The binder covers a mostly helical face of the ATP-cone domain of NrdR, a transcriptional repressor from Bifidobacterium animalis subsp. lactis. Nonpolar side chains lie between the target's helices, bordered by charged and polar residues and by the strands and loop near its N-terminus.

Target sequence: LLVKKRSGNVEQFDRNKVIAGVRKACQGRPIHEDDLKRLGQQVEEDLRARGVAQVPSDEVGKAILRPLKDLDEVAYLRFASVYQNFEDLED

The starting design is a 63-residue minibinder with two helices and a short tail: MTSEQKLSEAMKAFTAQDNIVMAARREGSPRGREIERAAIAIMEGNRPELIDLFDDVMVGEDQ

The predicted pose of the binder on its target:
């Protein structure tokens, strides 16, 4: 499974890297490593179940939202706030 | 600094502003609304760097 970055570079999917990023978004929240590992596994299963060879990095971020909301709503809102619809304004 | 360290610092700043937003909303006063607006503006200014850092950390760094 490959992931295409916004820069255009393509990298191999690695759930441990996804967990690392989510961990940073969850700073100060009562979230255990076991929860992060489960979230990373759920994200990987979601993406691989789509039956495609490559996903854009936006889809990796979107795949995090649902399991993160179930885990900690404050962490979810932080992560969602980073990715909200301001891309049009950034142009 | 590594991309993970940069992300950690940027998320600290973002989270601090988000906490200010939540506290200002609980107050519900005209001063609270002004504080909320200022914090949201800072968060919006920081988002482009955060998005790039998340790409680097969660997917992989460019060479």
């Amino acid at each position: 499974l490959l992931v295409k970055k916004r820069s255009g570079n393509v990298e191999q999917f690695d759930r441990n890297k996804v967990i690392a990023g989510v961990r940073k978004a969850c700073q100060g929240r009562p979230i255990h490593e076991d929860d992060l590992k489960r979230l990373g596994q759920q994200v990987e299963e979601d993406l691989r179940a789509r039956g495609v060879a490559q996903v854009p990095s936006d889809e990796v971020g979107k795949a995090i939202l649902r399991p993160l909301k179930d885990l900690d709503e404050v962490a979810y809102l932080r992560f969602a706030s980073v990715y909200q619809n301001f891309e049009d304004l950034e142009d | 600094m590594t991309s993970e360290q940069k992300l950690s610092e940027a998320m600290k700043a973002f989270t601090a502003q988000d906490n200010i937003v939540m506290a200002a909303r609980r107050e519900g006063s005209p001063r609270g609304r002004e504080i909320e607006r200022a914090a949201i503006a800072i968060m919006e200014g920081n988002r482009p760097e955060l998005i790039d850092l998340f790409d680097d950390v969660m997917v992989g760094e460019d060479q």

All structures and binding effects here are computed estimates, which only experiments could confirm. Each round makes one or more replacements in the binder and is compared with the running best, initially the starting design.

What happens with M11→F in the binder's first helix? Predicted affinity falls sharply. The methionine rests against target A25, whereas the phenylalanine variant has no reliable docked structure. A rigid ring may not fit where a flexible chain does.

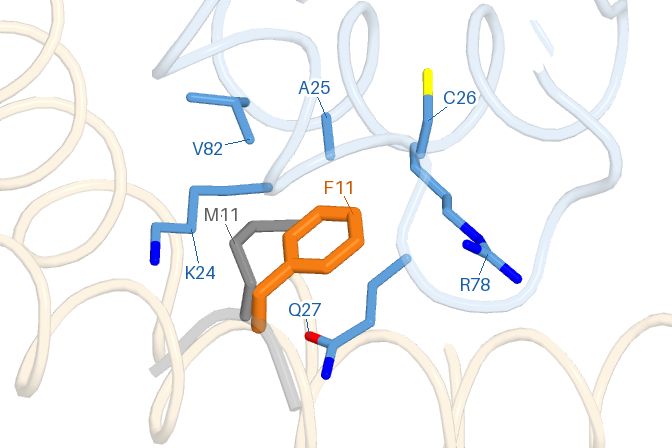
M11→F near target K24, A25 and R78, with the old side chain in gray, the new one in orange and target residues in blue. Only one of the repeated predictions is pictured each time, with dashes for its possible hydrogen bonds; the description keeps to bonds found in a majority of the models.

How does V59→Y, at the end of the second helix, fare? It brings a large decrease in predicted affinity. Valine nestles against target V3, K5 and E11, and with tyrosine the binder's placement becomes uncertain. The site may be closely matched to valine's compact shape.

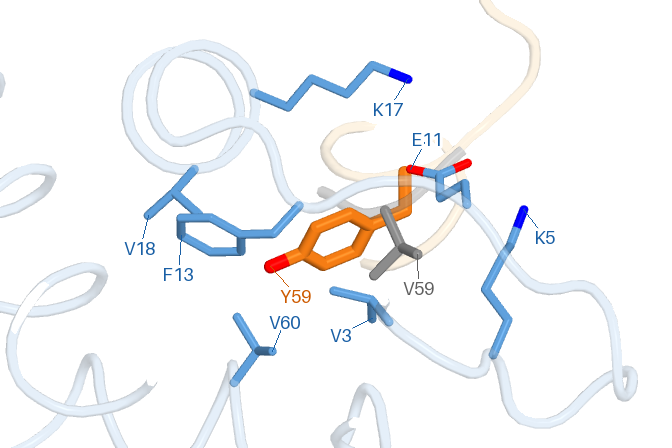
V59→Y beside target V3, K5 and E11.

What does V57→I do in the same helix? Predicted affinity falls steeply. Valine lies against target A20. Isoleucine adds just one carbon, yet yields no dependable model of the complex. Space may be tight, though this contact alone hardly explains so large an effect.

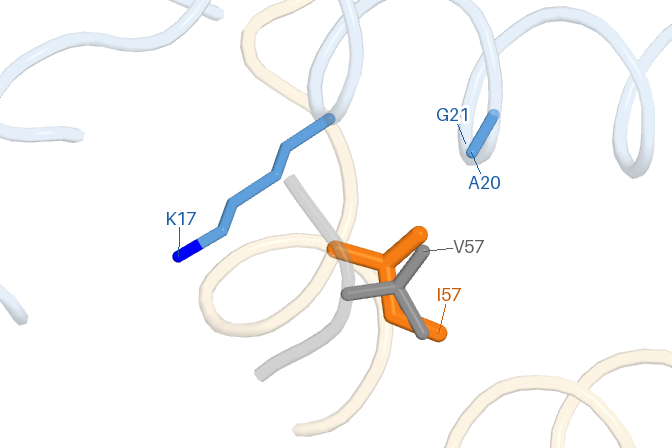
V57→I, laid onto the earlier pose, near target K17, A20 and G21.

What follows from combining S8→P and L50→I, one in each helix? Predicted affinity decreases greatly, and no convincing binding mode emerges. Serine hydrogen-bonds to target Q27, and leucine touches target V82. Proline could disrupt the first helix and isoleucine could alter the packing, but their effects cannot be separated.

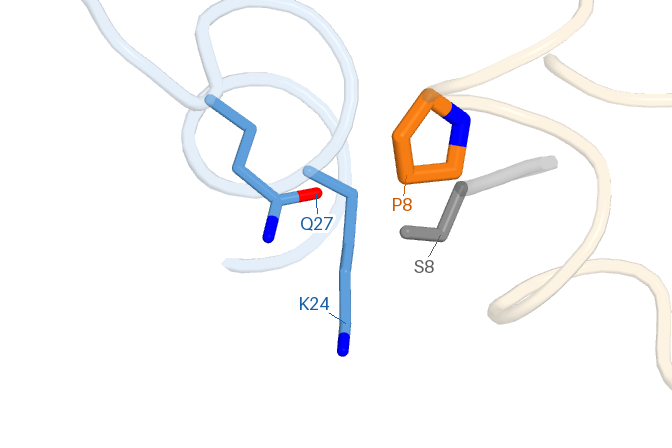
S8→P beside target K24 and Q27.

How does the design respond to S8→D, F14→W and P48→D together? Predicted affinity rises, and this variant becomes the running best. D8 keeps the hydrogen bonds to target Q27 and now meets target K24. W14 still covers target S81 and V82, but also reaches F86 and hydrogen-bonds to S81, as an indole NH can and a phenyl ring cannot. D48 forms a salt bridge with target R6, where proline had no lasting contact. Any of the three could contribute.

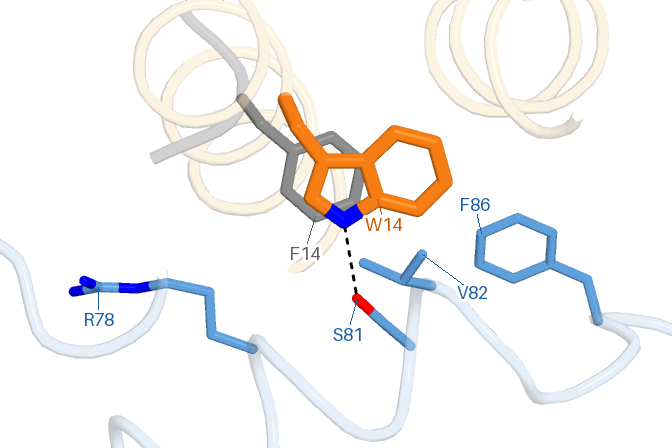
F14→W among target R78, S81, V82 and F86.

What is the effect of D8→Q with V59→A? There is a steep fall in predicted affinity, with no trustworthy arrangement of the two chains. Glutamine removes the negative charge beside target K24, while alanine shortens the side chain against target V3, K5 and E11. This round cannot apportion the loss.

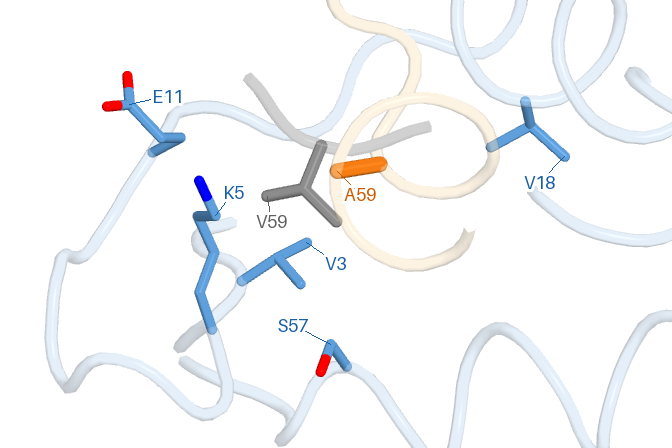
V59→A, laid onto the earlier pose, near target V3, K5 and E11.

What comes of D52→E, D55→N and G60→A, toward the binder's C-terminus? Predicted affinity decreases sharply, and the complex cannot be modelled with confidence. In the running best, D52 pairs with target R6, D55 hydrogen-bonds to the R6 backbone and to target S57, and the G60 backbone bonds to target K5. Even these conservative replacements, taken together, may upset a network that depends on reach, charge and backbone shape.

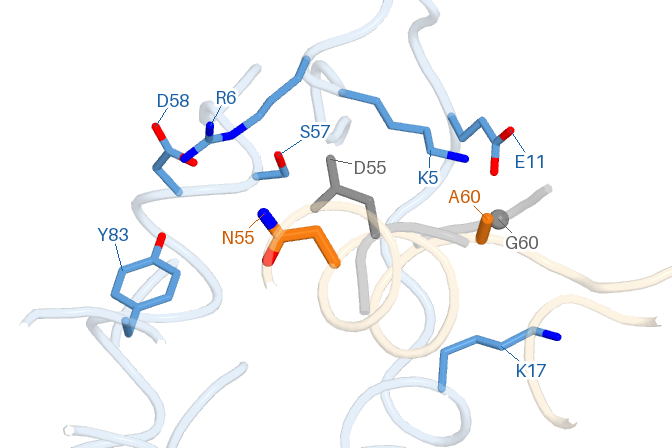
D55→N and G60→A near target K5, R6 and S57.

How does K12→A in the first helix compare? Predicted affinity is essentially unchanged, and the running best stays. Lysine only grazes target Q27, as does alanine, so the long charged chain seems to add little here.

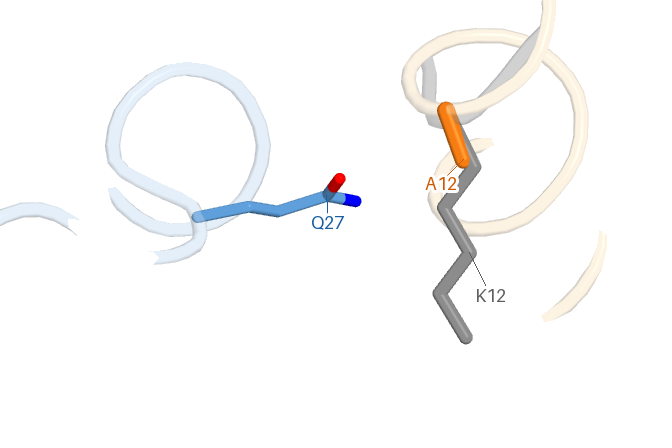
K12→A beside target Q27.

What does V59→A do alone? Predicted affinity falls a long way. Alanine keeps the contact with target V3 but loses K5 and E11. The binder's tail also shifts its bonds: G60 switches from target K5 to K17, and D62 loses its salt bridge to K5 and hydrogen bond to target S7. Since both a larger and a smaller residue fare poorly, valine's fit probably helps position the tail.

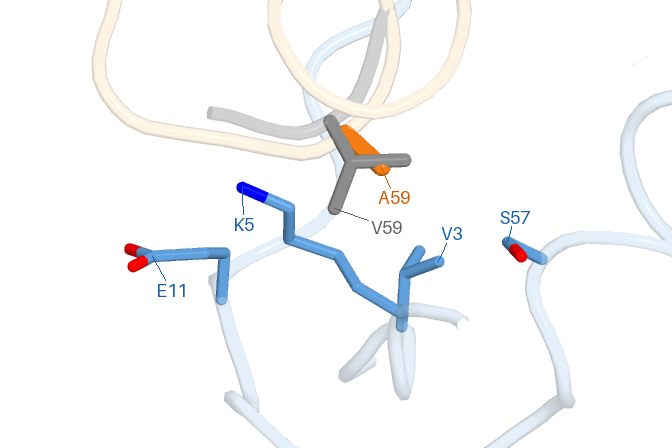
V59→A with target V3, K5, E11 and S57.

What about A16→V in the first helix and G32→A in the second? Predicted affinity increases, and both are carried forward. Neither position has a persistent target contact before or after, though binder R25 gains a hydrogen bond to the backbone of target F86. Alanine favors a helix more than glycine does, so the benefit may be indirect, but the contacts establish neither the cause nor which replacement matters.

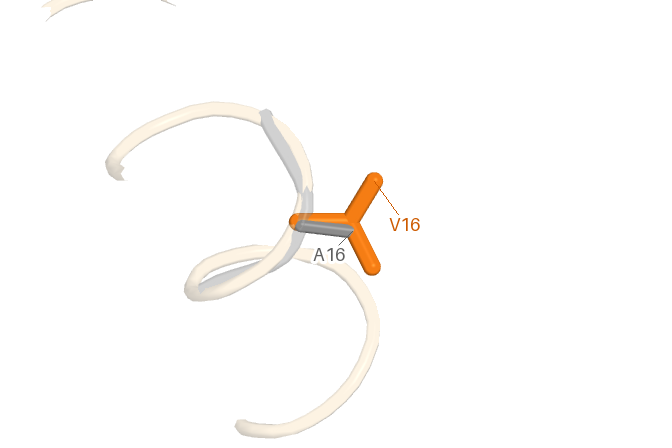
A16→V, with no target residue close enough to be drawn.

Where do D55→W and V57→Y leave the design? Predicted affinity decreases steeply, and the binder finds no well-defined position. Tryptophan replaces the carboxylate at the hydrogen bonds to target R6 and S57, and tyrosine puts a large ring where valine meets target A20. Lost bonds, crowding or both could be responsible.

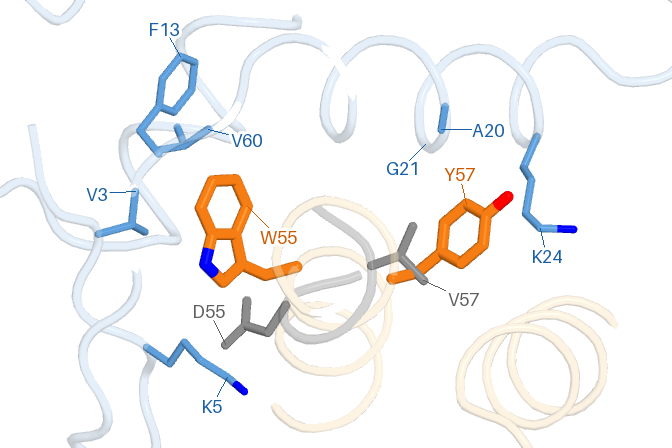
D55→W and V57→Y near target K5, A20 and K24.

What results from E4→D, D8→H and L50→M? A large fall in predicted affinity follows, without a credible docked model. E4 only brushes target A20 and K24, D8 engages K24 and Q27, and L50 rests on target V82. Losing the charge at position 8 or leucine's shape at 50 might matter, but neither is tested alone.

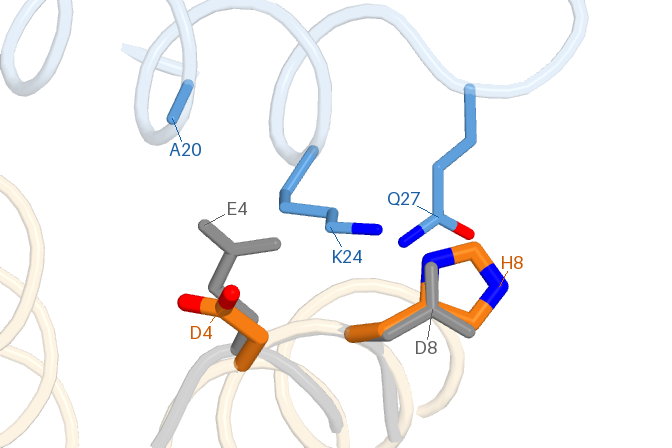
D8→H and E4→D, laid onto the earlier pose, near target A20, K24 and Q27.

How do L7→I, F54→I and V57→A work out together? Predicted affinity decreases greatly, and the modelled interface becomes unreliable. L7 lies against target K24 and V57 against A20, while the F54 ring spans target G21, A25, F79 and V82. All three replacements stay nonpolar, which suggests that hydrophobicity is not enough without the matching size and shape.

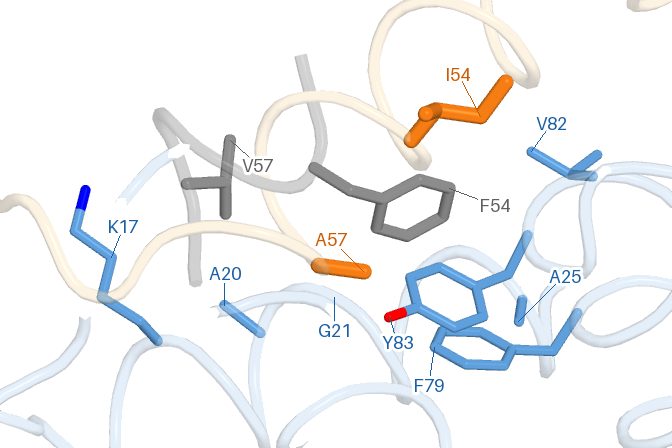
F54→I and V57→A near target A20, G21, A25, F79 and V82.

What happens when M43→F is made in the second helix? Predicted affinity falls markedly. Methionine touches target F86, whereas phenylalanine touches S81 instead. Binder M11 and T15 both lose target R78, and D8 loses its backbone bond to target Q27. The ring may displace the first helix, at a cost that a new salt bridge from binder E4 to target K24 does not repay.

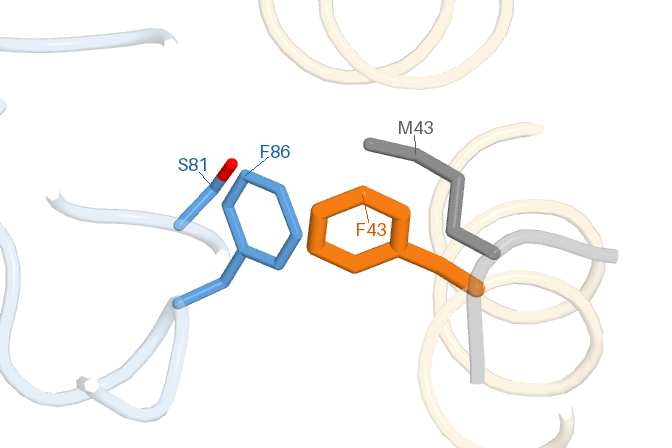
M43→F beside target S81 and F86.

What do K12→R, R47→P and D62→P produce? They give a sharp decrease in predicted affinity and leave the binding mode unresolved. K12 is peripheral, but R47 hydrogen-bonds to the backbone of target S81, V82 and Q84, and D62 bonds to target K5, S7 and N9. Proline can reproduce neither side chain's bonds and restricts the backbone, so either proline is a plausible cause.

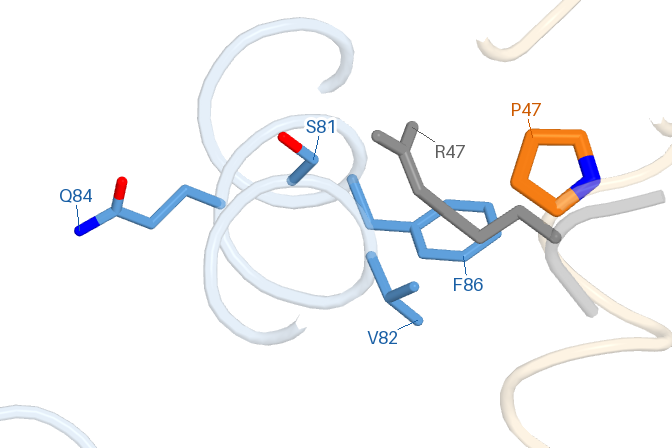
R47→P near target S81, V82, Q84 and F86.

How does the pair R25→V and F54→L perform? Predicted affinity falls heavily, and no pose stands out as believable. Valine cannot make arginine's hydrogen bond to the backbone of target F86, and leucine lacks the broad ring that covers target G21, A25, F79 and V82. Either loss could matter.

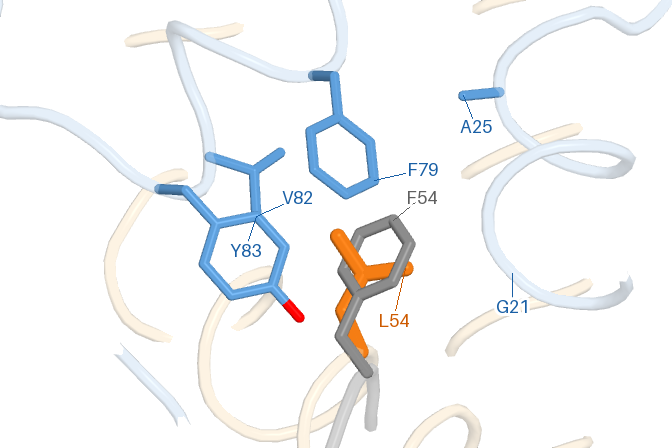
F54→L among target G21, A25, F79, V82 and Y83.

What is the outcome of D18→L in the first helix? Predicted affinity rises greatly, giving a new running best. Aspartate scarcely reaches target L77, R78 and S81, while leucine settles against them. Binder K12 also gains contact with target Q27, and M58 with F79, although D8 loses its backbone bond to Q27. Despite the arginine, this patch seems to suit a nonpolar partner, probably because L77 and the carbon chain of R78 offer a surface to bury.

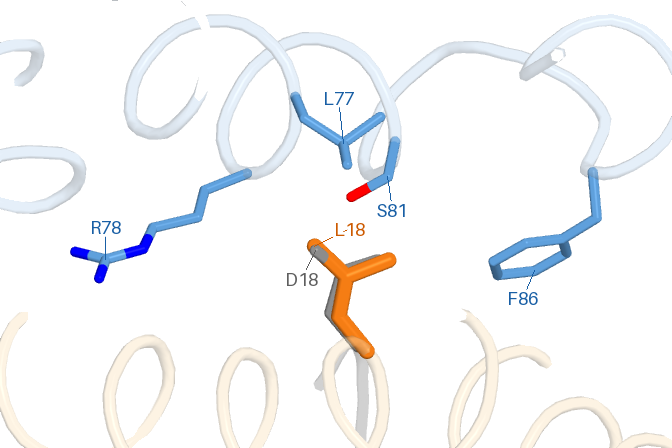
D18→L beside target L77, R78, S81 and F86.

What changes with E4→T, D8→E and V57→K? Predicted affinity decreases by a wide margin, and the binder's position is again in doubt. E4 and D8 both lie against target K24, with D8 also bonding to Q27. The replacements remove one charge there, lengthen the other acidic side chain, and put a long, positive one where valine meets target A20. Their separate effects are unknown.

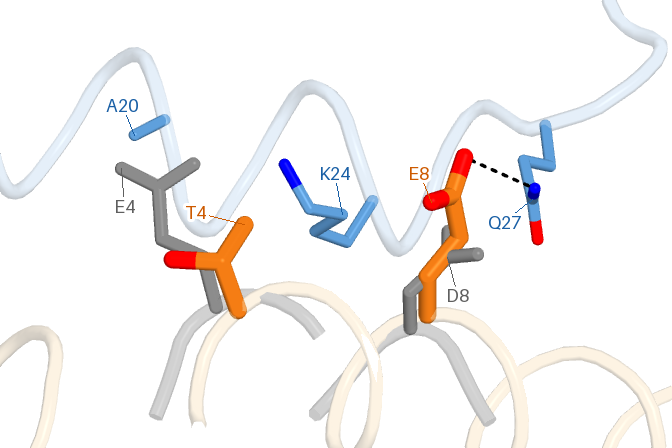
D8→E and E4→T near target A20, K24 and Q27.

The overall best design carries S8→D, F14→W, A16→V, D18→L, G32→A and P48→D. Its interface is confidently modelled, and its predicted affinity is far higher than at the start.

Its sequence is: MTSEQKLDEAMKAWTVQLNIVMAARREGSPRAREIERAAIAIMEGNRDELIDLFDDVMVGEDQ

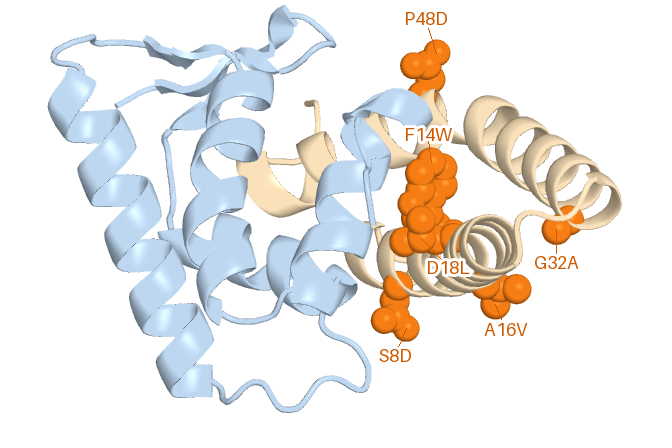
The final complex, with the target in pale blue, the binder in pale orange and the side chains that differ from the start as orange spheres.

On this target, the predictions favor closely fitted nonpolar side chains surrounded by polar anchors. The clearest single gain is leucine at binder position 18, against target L77, R78 and S81. Single replacements also support methionine at 11 and 43, and valine at 57 and 59. Binder F54 and M58 cover the patch around target G21 and F79, and W14 spans S81, V82 and F86, though their individual contributions are not isolated.

Around this core, the favored design offers acidic side chains to the target's basic residues: D8 near K24, D48 and D52 at R6, and D56 and D62 at K5. Binder D55 hydrogen-bonds to target R6 and S57, while R25 and R47 bond to the target backbone between S81 and F86. Support for these residues comes only from modelled contacts and combined replacements.

The predictions disfavor aromatic rings at binder positions 11, 43 and 59, alanine at 59, and even the small step to isoleucine at 57. They also suggest caution with prolines at contact positions and with smaller residues at 54, whereas position 12 tolerates alanine.